Researcher: The target is a putative endoribonuclease MazF from Hyphomicrobiales, with this sequence: MIERQAIVLLAVKGAYTSKPRPWVVIQSDDFASTDSVLLCAFTHRTVEGAGRLRIDVAPSAANGLRVRCQLQAEKVVTVRRSDLGRRIGRLEDETMHRLEAALRDVIGL

The starting design is a 74-residue minibinder: MSEFAELMEQFEEYFESGDFAKTFDTLEQLMRLAGGSKVLKRAYSAFLYDDDDAEESFEKLMDALEEVEEELAQ

Backbone model:
């Protein structure tokens, strides 16, 4: 079962194979029956001018990340549930709350 | 053959077969053994957190892993 706040792998396709990339599930569990699911990206690269939209994430055993990175609150995608890979961890509650605030901001709420 | 070299062979095999979950798991094992190379950490981050081509980022990561393997063998 893939729930909100879970960190999951997606395949990033190449010419003949694929590589894994982690994403966090931001879709409410109240909407678990949709065919698609909303995700938010991690990045290791700096994007200037996006200050409030970047949330620092420290690696931990709980979240399954190895390197310090940032969530990009504006990099939201929808994917088919069948495309979701394995759960590798869970984002910390404090970090998720910061992401939620940034998501609200980026969509003008 | 060293544990690191065996894992590198498995990592390449899983990547080439398209098993991205096992690709991830094997890479994490390699990273636990590899120590703190800056070159390796940069290639790792680009592989997992970049939208770049899967094959191109894999090749750069393998180059960095091969350097670690050579250092460990010495």
């Amino acid at each position: 079962m893939i729930e909100r706040q879970a960190i999951v792998l997606l395949a990033v396709k190449g010419a003949y194979t694929s590589k894994p990339r982690p994403w966090v599930v931001i879709q409410s569990d109240d909407f678990a029956s949709t065919d698609s699911v909303l995700l938010c990206a991690f990045t290791h690269r700096t994007v200037e001018g996006a200050g409030r939209l970047r949330i620092d994430v420290a690696p931990s055993a709980a979240n399954g990340l190895r390197v310090r990175c940032q969530l990009q609150a504006e990099k939201v995608v929808t994917v088919r549930r069948s495309d979701l890979g394995r759960r590798i961890g869970r984002l910390e509650d404090e970090t998720m709350h910061r992401l939620e605030a940034a998501l609200r901001d980026v969509i003008g709420l | 053959m060293s544990e690191f070299a065996e894992l590198m062979e498995q990592f390449e095999e899983y990547f080439e077969s398209g098993d991205f979950a096992k690709t991830f798991d094997t890479l994490e094992q390699l990273m636990r053994l590899a120590g703190g190379s800056k070159v390796l950490k940069r290639a790792y981050s680009a592989f997992l957190y970049d939208d770049d081509d899967a094959e191109e980022s894999f090749e750069k990561l393998m180059d960095a892993l091969e350097e670690v393997e050579e250092e460990l063998a010495q």

How does it sit on the target?

Modeller: All structures and binding effects here are computed, not measured. The binder's second and third helices lay Phe20, Phe24, Phe47 and Leu48 around target Pro20. Acidic binder residues face the target's arginines and lysines, while Glu55, in the fourth helix, meets the target loop from Gly14 to Thr17.

Researcher: Binder Asp25, in the second helix, forms a salt bridge with target Arg86. What does Asp25→Glu do?

Modeller: The mutant ranks far worse than the starting design, our incumbent, and has no reliable predicted placement. Since the charge is unchanged, the extra methylene may put the carboxylate out of position.

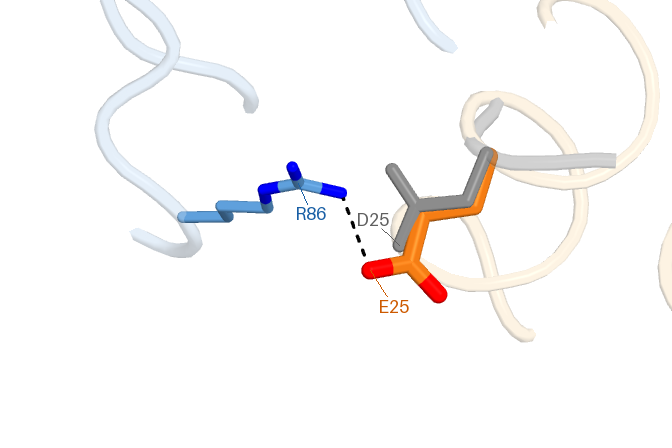
Asp25→Glu beside target Arg86, with the old side chain gray, the new one orange and the target blue. Here and below, any dashes link polar atoms that lie close in one sampled model; the discussion ignores those that don't recur across predictions.

Researcher: Leu48, in the binder's third helix, rests against target Pro20. How about Leu48→Met?

Modeller: That is expected to reduce affinity. Methionine still reaches Pro20, and neighbouring contacts shift, with binder Tyr49 trading target Thr43 for Leu65. Branched leucine may fill this space more firmly than a flexible chain.

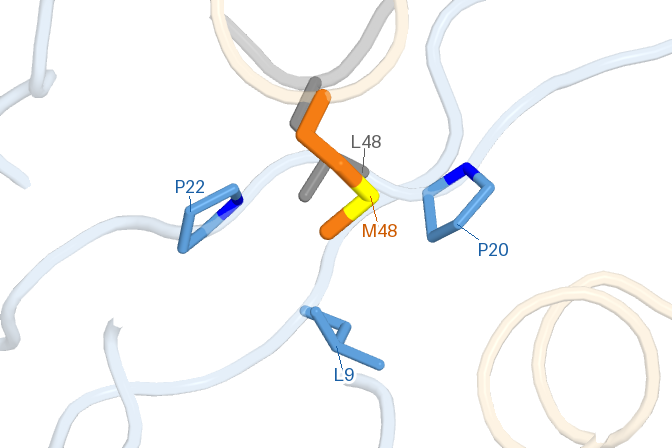
Leu48→Met with target Leu9, Pro20 and Pro22.

Researcher: Phe24, in the second helix, contacts target Leu9, Pro20 and Ile88. What happens with Phe24→Tyr?

Modeller: The mutant is less likely to bind, by the model. Tyrosine hydrogen-bonds to the backbone of target Gly64 but leaves Pro20, and binder Phe15 and Gly18 lose target Thr17. Accommodating the hydroxyl probably shifts the binder on this hydrophobic patch.

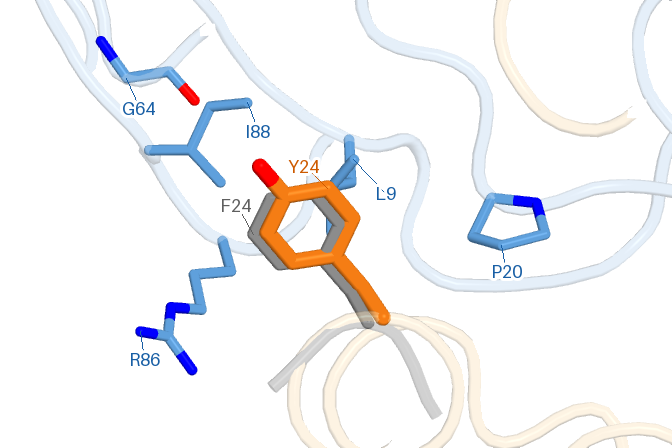
Phe24→Tyr among target Leu9, Pro20, Gly64, Arg86 and Ile88.

Researcher: In the loop after the third helix, Asp50 pairs with target Arg45 and makes a backbone hydrogen bond to target Lys19. And Asp50→Asn?

Modeller: It is predicted to destabilize the complex greatly, leaving the binding arrangement uncertain. Asparagine is similar in size but neutral, which suggests that the charge facing Arg45 matters.

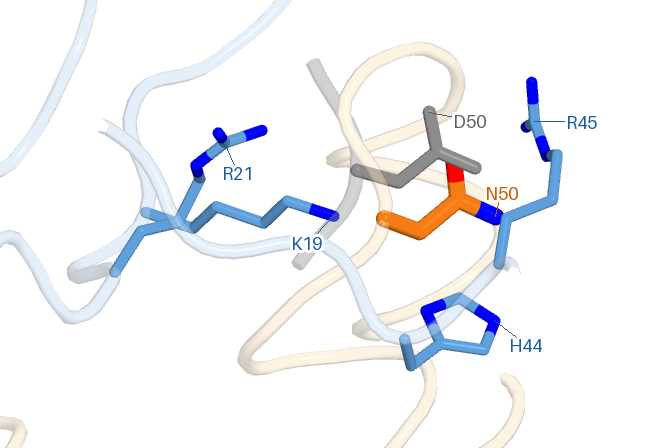
Asp50→Asn near target Lys19, Arg21, His44 and Arg45.

Researcher: Phe47, in the third helix, lies against target Lys19 and Pro20, with a backbone hydrogen bond to the lysine. What follows from Phe47→Arg?

Modeller: By the model, binding becomes far less likely, and no dependable pose emerges. The substitution removes an aromatic surface and brings positive charge near a lysine; either could be responsible.

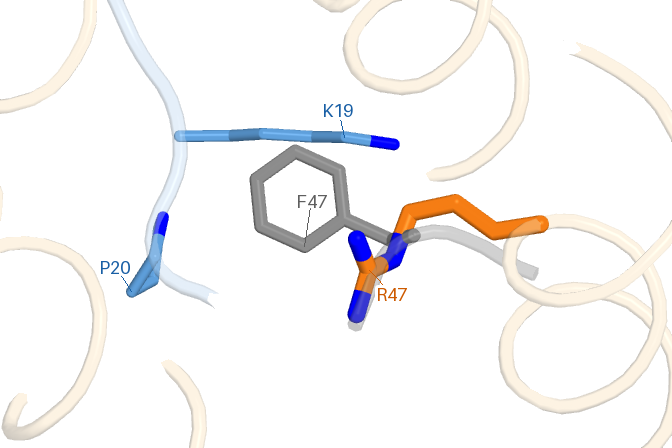
Phe47→Arg laid onto the incumbent's pose, beside target Lys19 and Pro20.

Researcher: Glu28, in the second helix, holds target Arg66 through a salt bridge and a backbone hydrogen bond. How does Glu28→Ile fare?

Modeller: A large reduction in affinity is expected, and the mutant cannot be placed with confidence. Isoleucine's side chain offers neither charge nor hydrogen bonding, so Arg66 presumably loses an important partner.

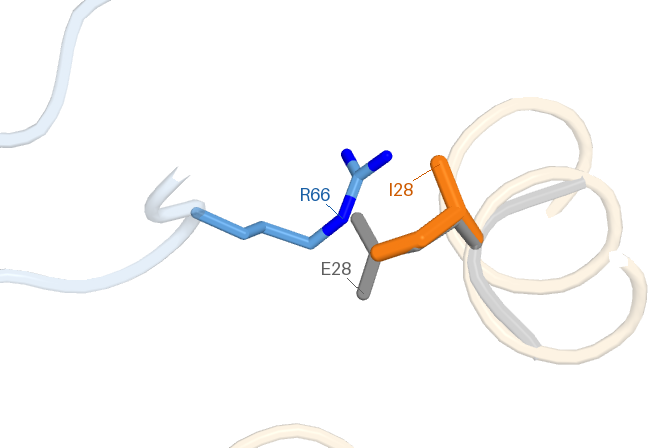
Glu28→Ile laid onto the incumbent's pose, next to target Arg66.

Researcher: Binder loop residue Asp51 forms salt bridges with target Arg21 and Lys75. What about Asp51→Gln?

Modeller: This ranks far worse, with no trustworthy structure to inspect. A longer, neutral amide is probably a poor replacement for a carboxylate between positive side chains. The starting design remains the incumbent.

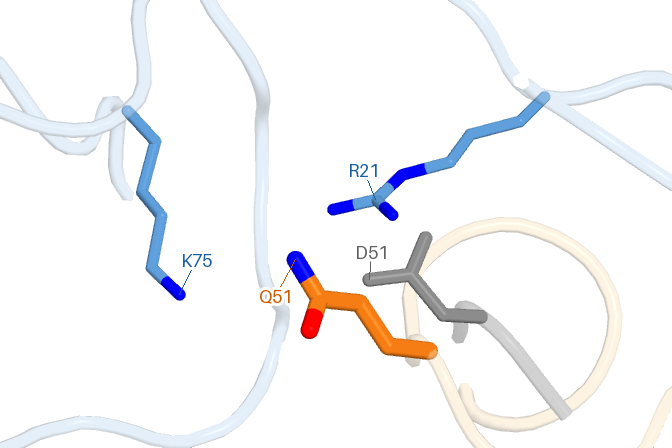
Asp51→Gln with target Arg21 and Lys75.

Researcher: Arg32, in the binder's second helix, sits close to target Arg66. What does Arg32→Ser do?

Modeller: It is expected to enhance affinity, and this mutant becomes the incumbent. Serine hydrogen-bonds to Arg66. Elsewhere, binder Asp50 gains a hydrogen bond to target His44, and binder Phe20 loses contact with target Lys19. The likely benefit is relief of repulsion between the arginines.

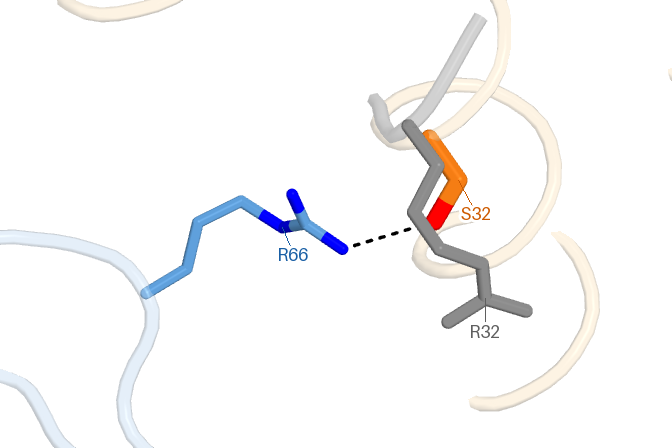
Arg32→Ser beside target Arg66.

Researcher: Ser45, in the third helix, touches target His44. With Ser32 carried forward, how does Ser45→Ala compare?

Modeller: It ranks worse than the incumbent. Alanine still touches His44, but binder Phe15 and Gly18 let go of target Thr17, while binder Phe20 picks up target Val12, Lys13 and Ser18. Losing the hydroxyl may alter how the binder sits, though the local contacts do not show why.

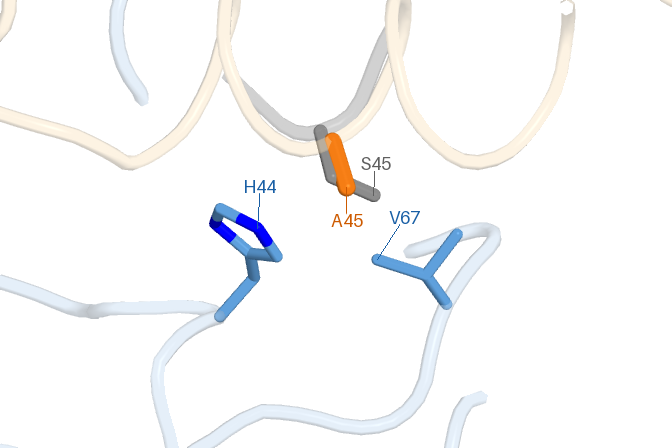
Ser45→Ala near target His44 and Val67.

Researcher: Binder loop residue Asp53 only grazes target Gly14, Ala15 and Lys19. What is the prediction for Asp53→Met?

Modeller: The substitution is predicted to destabilize the complex. Methionine finds no lasting contact, and binder Glu55 loses its hydrogen bond to the backbone of target Thr17, although Phe20 regains target Lys19. Aspartate may help indirectly, by shaping the loop or complementing the positive surface nearby.

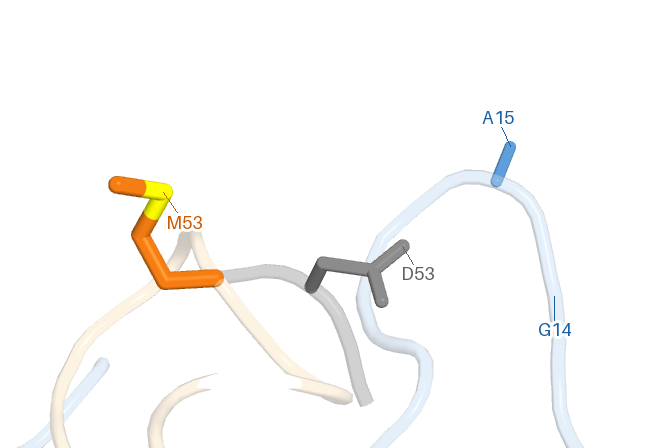
Asp53→Met with target Gly14 and Ala15.

Researcher: Its neighbour Asp52 makes a backbone hydrogen bond to target Lys19. And Asp52→Gly?

Modeller: Predicted affinity is about the same, so the incumbent stays. Glycine just brushes target Val12 and Lys19. Binder Ala54 loses target Ser18, and binder Ser57 loses its hydrogen bond to Lys19. This aspartate's side chain seems dispensable, perhaps because it forms no salt bridge with the target.

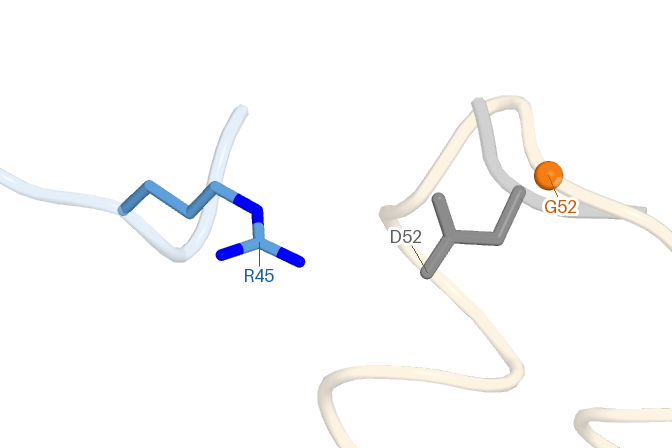
Asp52→Gly shown with target Arg45.

Researcher: Ala54, in the fourth helix, sits against target Ser18 and Lys19. What comes of Ala54→Tyr?

Modeller: That mutant is far less likely to bind, by the model, and has no convincing docked arrangement. There is probably too little room for an aromatic ring where the methyl group fits.

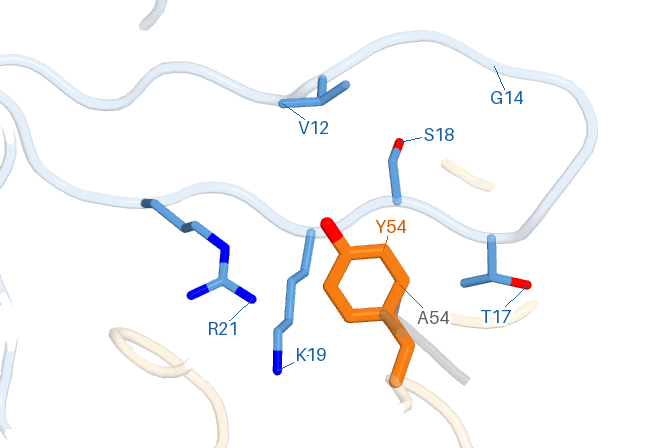
Ala54→Tyr among target Val12, Gly14, Thr17, Ser18, Lys19 and Arg21.

Researcher: Ala21, in the second helix, makes only glancing contact with target Leu9 and Arg86. How about Ala21→Asn?

Modeller: It is predicted to stabilize the complex, and Asn21 joins Ser32 in the incumbent. Asparagine lies against Arg86 and hydrogen-bonds to its backbone. It appears to span a gap that alanine leaves open, without disturbing other contacts.

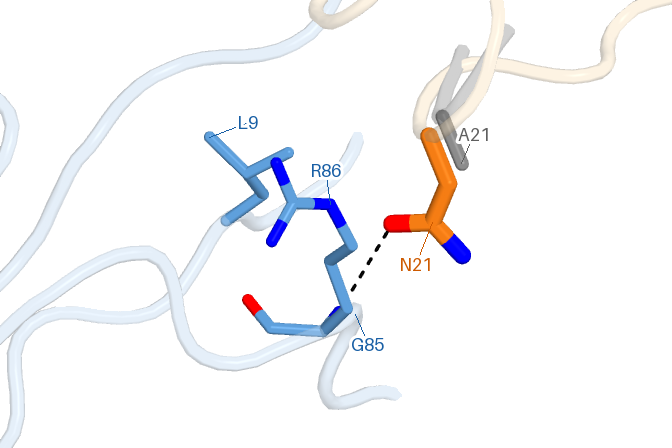
Ala21→Asn beside target Leu9, Gly85 and Arg86.

Researcher: Returning to binder Ser45 and its contact with target His44, what does Ser45→Tyr do?

Modeller: It ranks about level with the incumbent and is not kept. Tyrosine retains His44, reaches target Val67 and hydrogen-bonds to the backbone of target Arg68; binder Ala46 also gains a backbone hydrogen bond to target Lys19. These additions bring no clear advantage. Serine and tyrosine share a hydroxyl that alanine lacks, so polarity may matter more than size here.

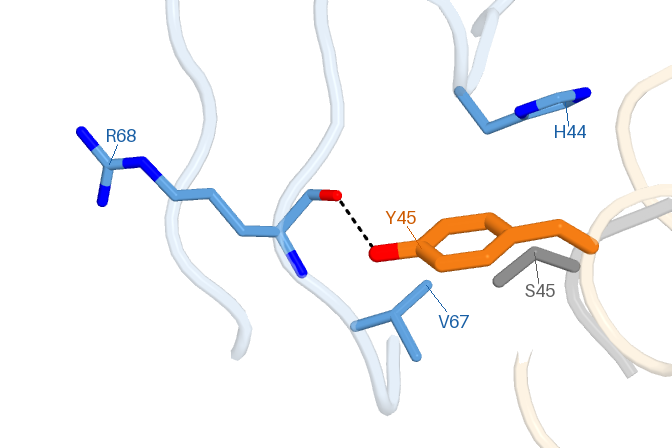
Ser45→Tyr with target His44, Val67 and Arg68.

Researcher: The incumbent's Ser32 hydrogen-bonds to target Arg66. What happens with Ser32→Glu?

Modeller: The mutant is about as likely to bind, by the model, so serine stays. Glutamate forms a salt bridge with Arg66. That neutral and negative residues fare alike suggests the earlier gain comes mainly from removing the binder's arginine.

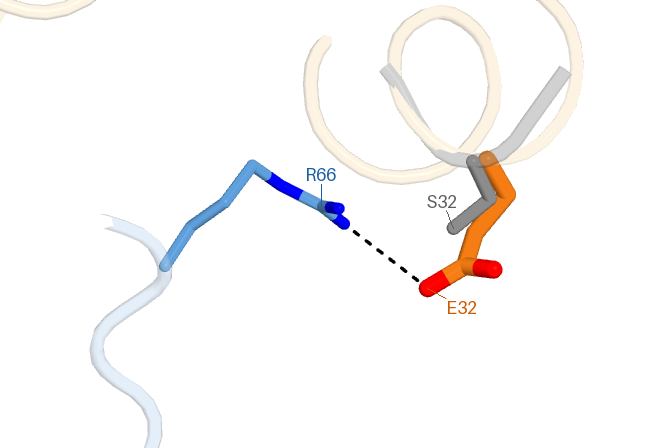
Ser32→Glu next to target Arg66.

Researcher: Glu16, in the binder's first helix, lightly touches target Thr17. How does Glu16→Tyr compare?

Modeller: It is expected to reduce affinity. Tyrosine settles against Thr17, but binder Phe15 and Gly18 lose their backbone hydrogen bonds to that residue, gaining contacts with target Lys19 and Ser18 respectively. Binder Ala54 also loses Ser18. The ring may push the binder out of register with this target loop.

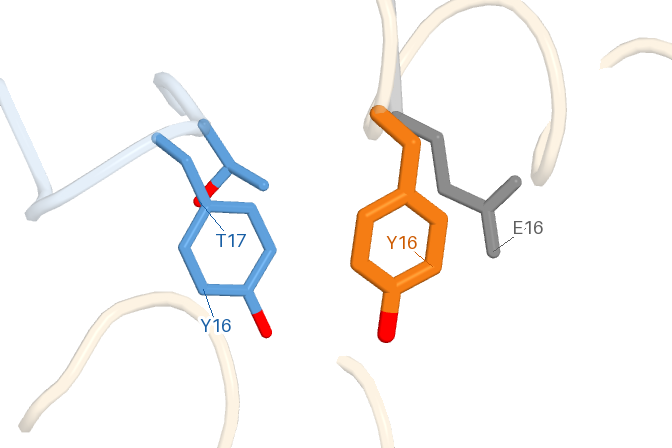
Glu16→Tyr beside target Tyr16 and Thr17.

Researcher: Which design ranks best overall?

Modeller: The incumbent carrying Ala21→Asn/Arg32→Ser, which ranks far better than the start and has a confidently predicted interface. Its sequence is: MSEFAELMEQFEEYFESGDFNKTFDTLEQLMSLAGGSKVLKRAYSAFLYDDDDAEESFEKLMDALEEVEEELAQ

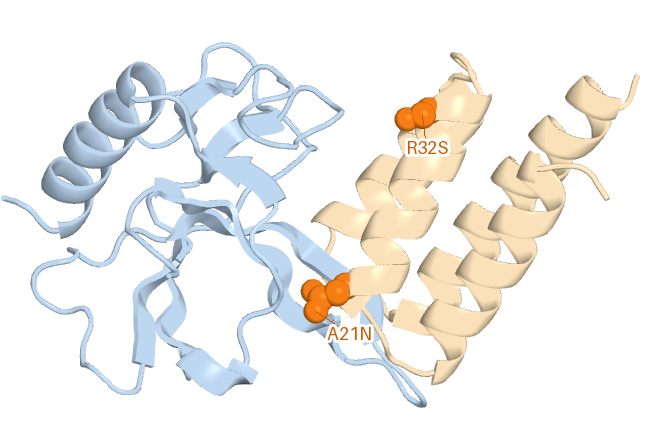
The final complex, target pale blue and binder pale orange, with the side chains from Ala21→Asn/Arg32→Ser as orange spheres.

Researcher: What does this target want from a binder?

Modeller: The predictions favor a hydrophobic centre around target Pro20, with binder Phe24, Phe47 and Leu48 each preferred to the alternative tried. Binder Phe20, Tyr49 and Glu55 also make broad contacts, though no substitution tests them.

Around that centre, they favor carboxylates facing the target's positive charges: Asp25 for Arg86, Glu28 for Arg66, Asp50 for Arg45, and Asp51 for Arg21 and Lys75. Length seems to count too, at least at binder position 25. They also favor asparagine at 21 to reach the target backbone, serine or glutamate at 32, serine or tyrosine at 45, aspartate at 53 and a small side chain at 54.

They disfavor positive charge beside target Arg66 or Lys19, neutralizing the acids at binder positions 28, 50 and 51, and changes that cost hydrogen bonds to target Thr17, even when new contacts appear in exchange.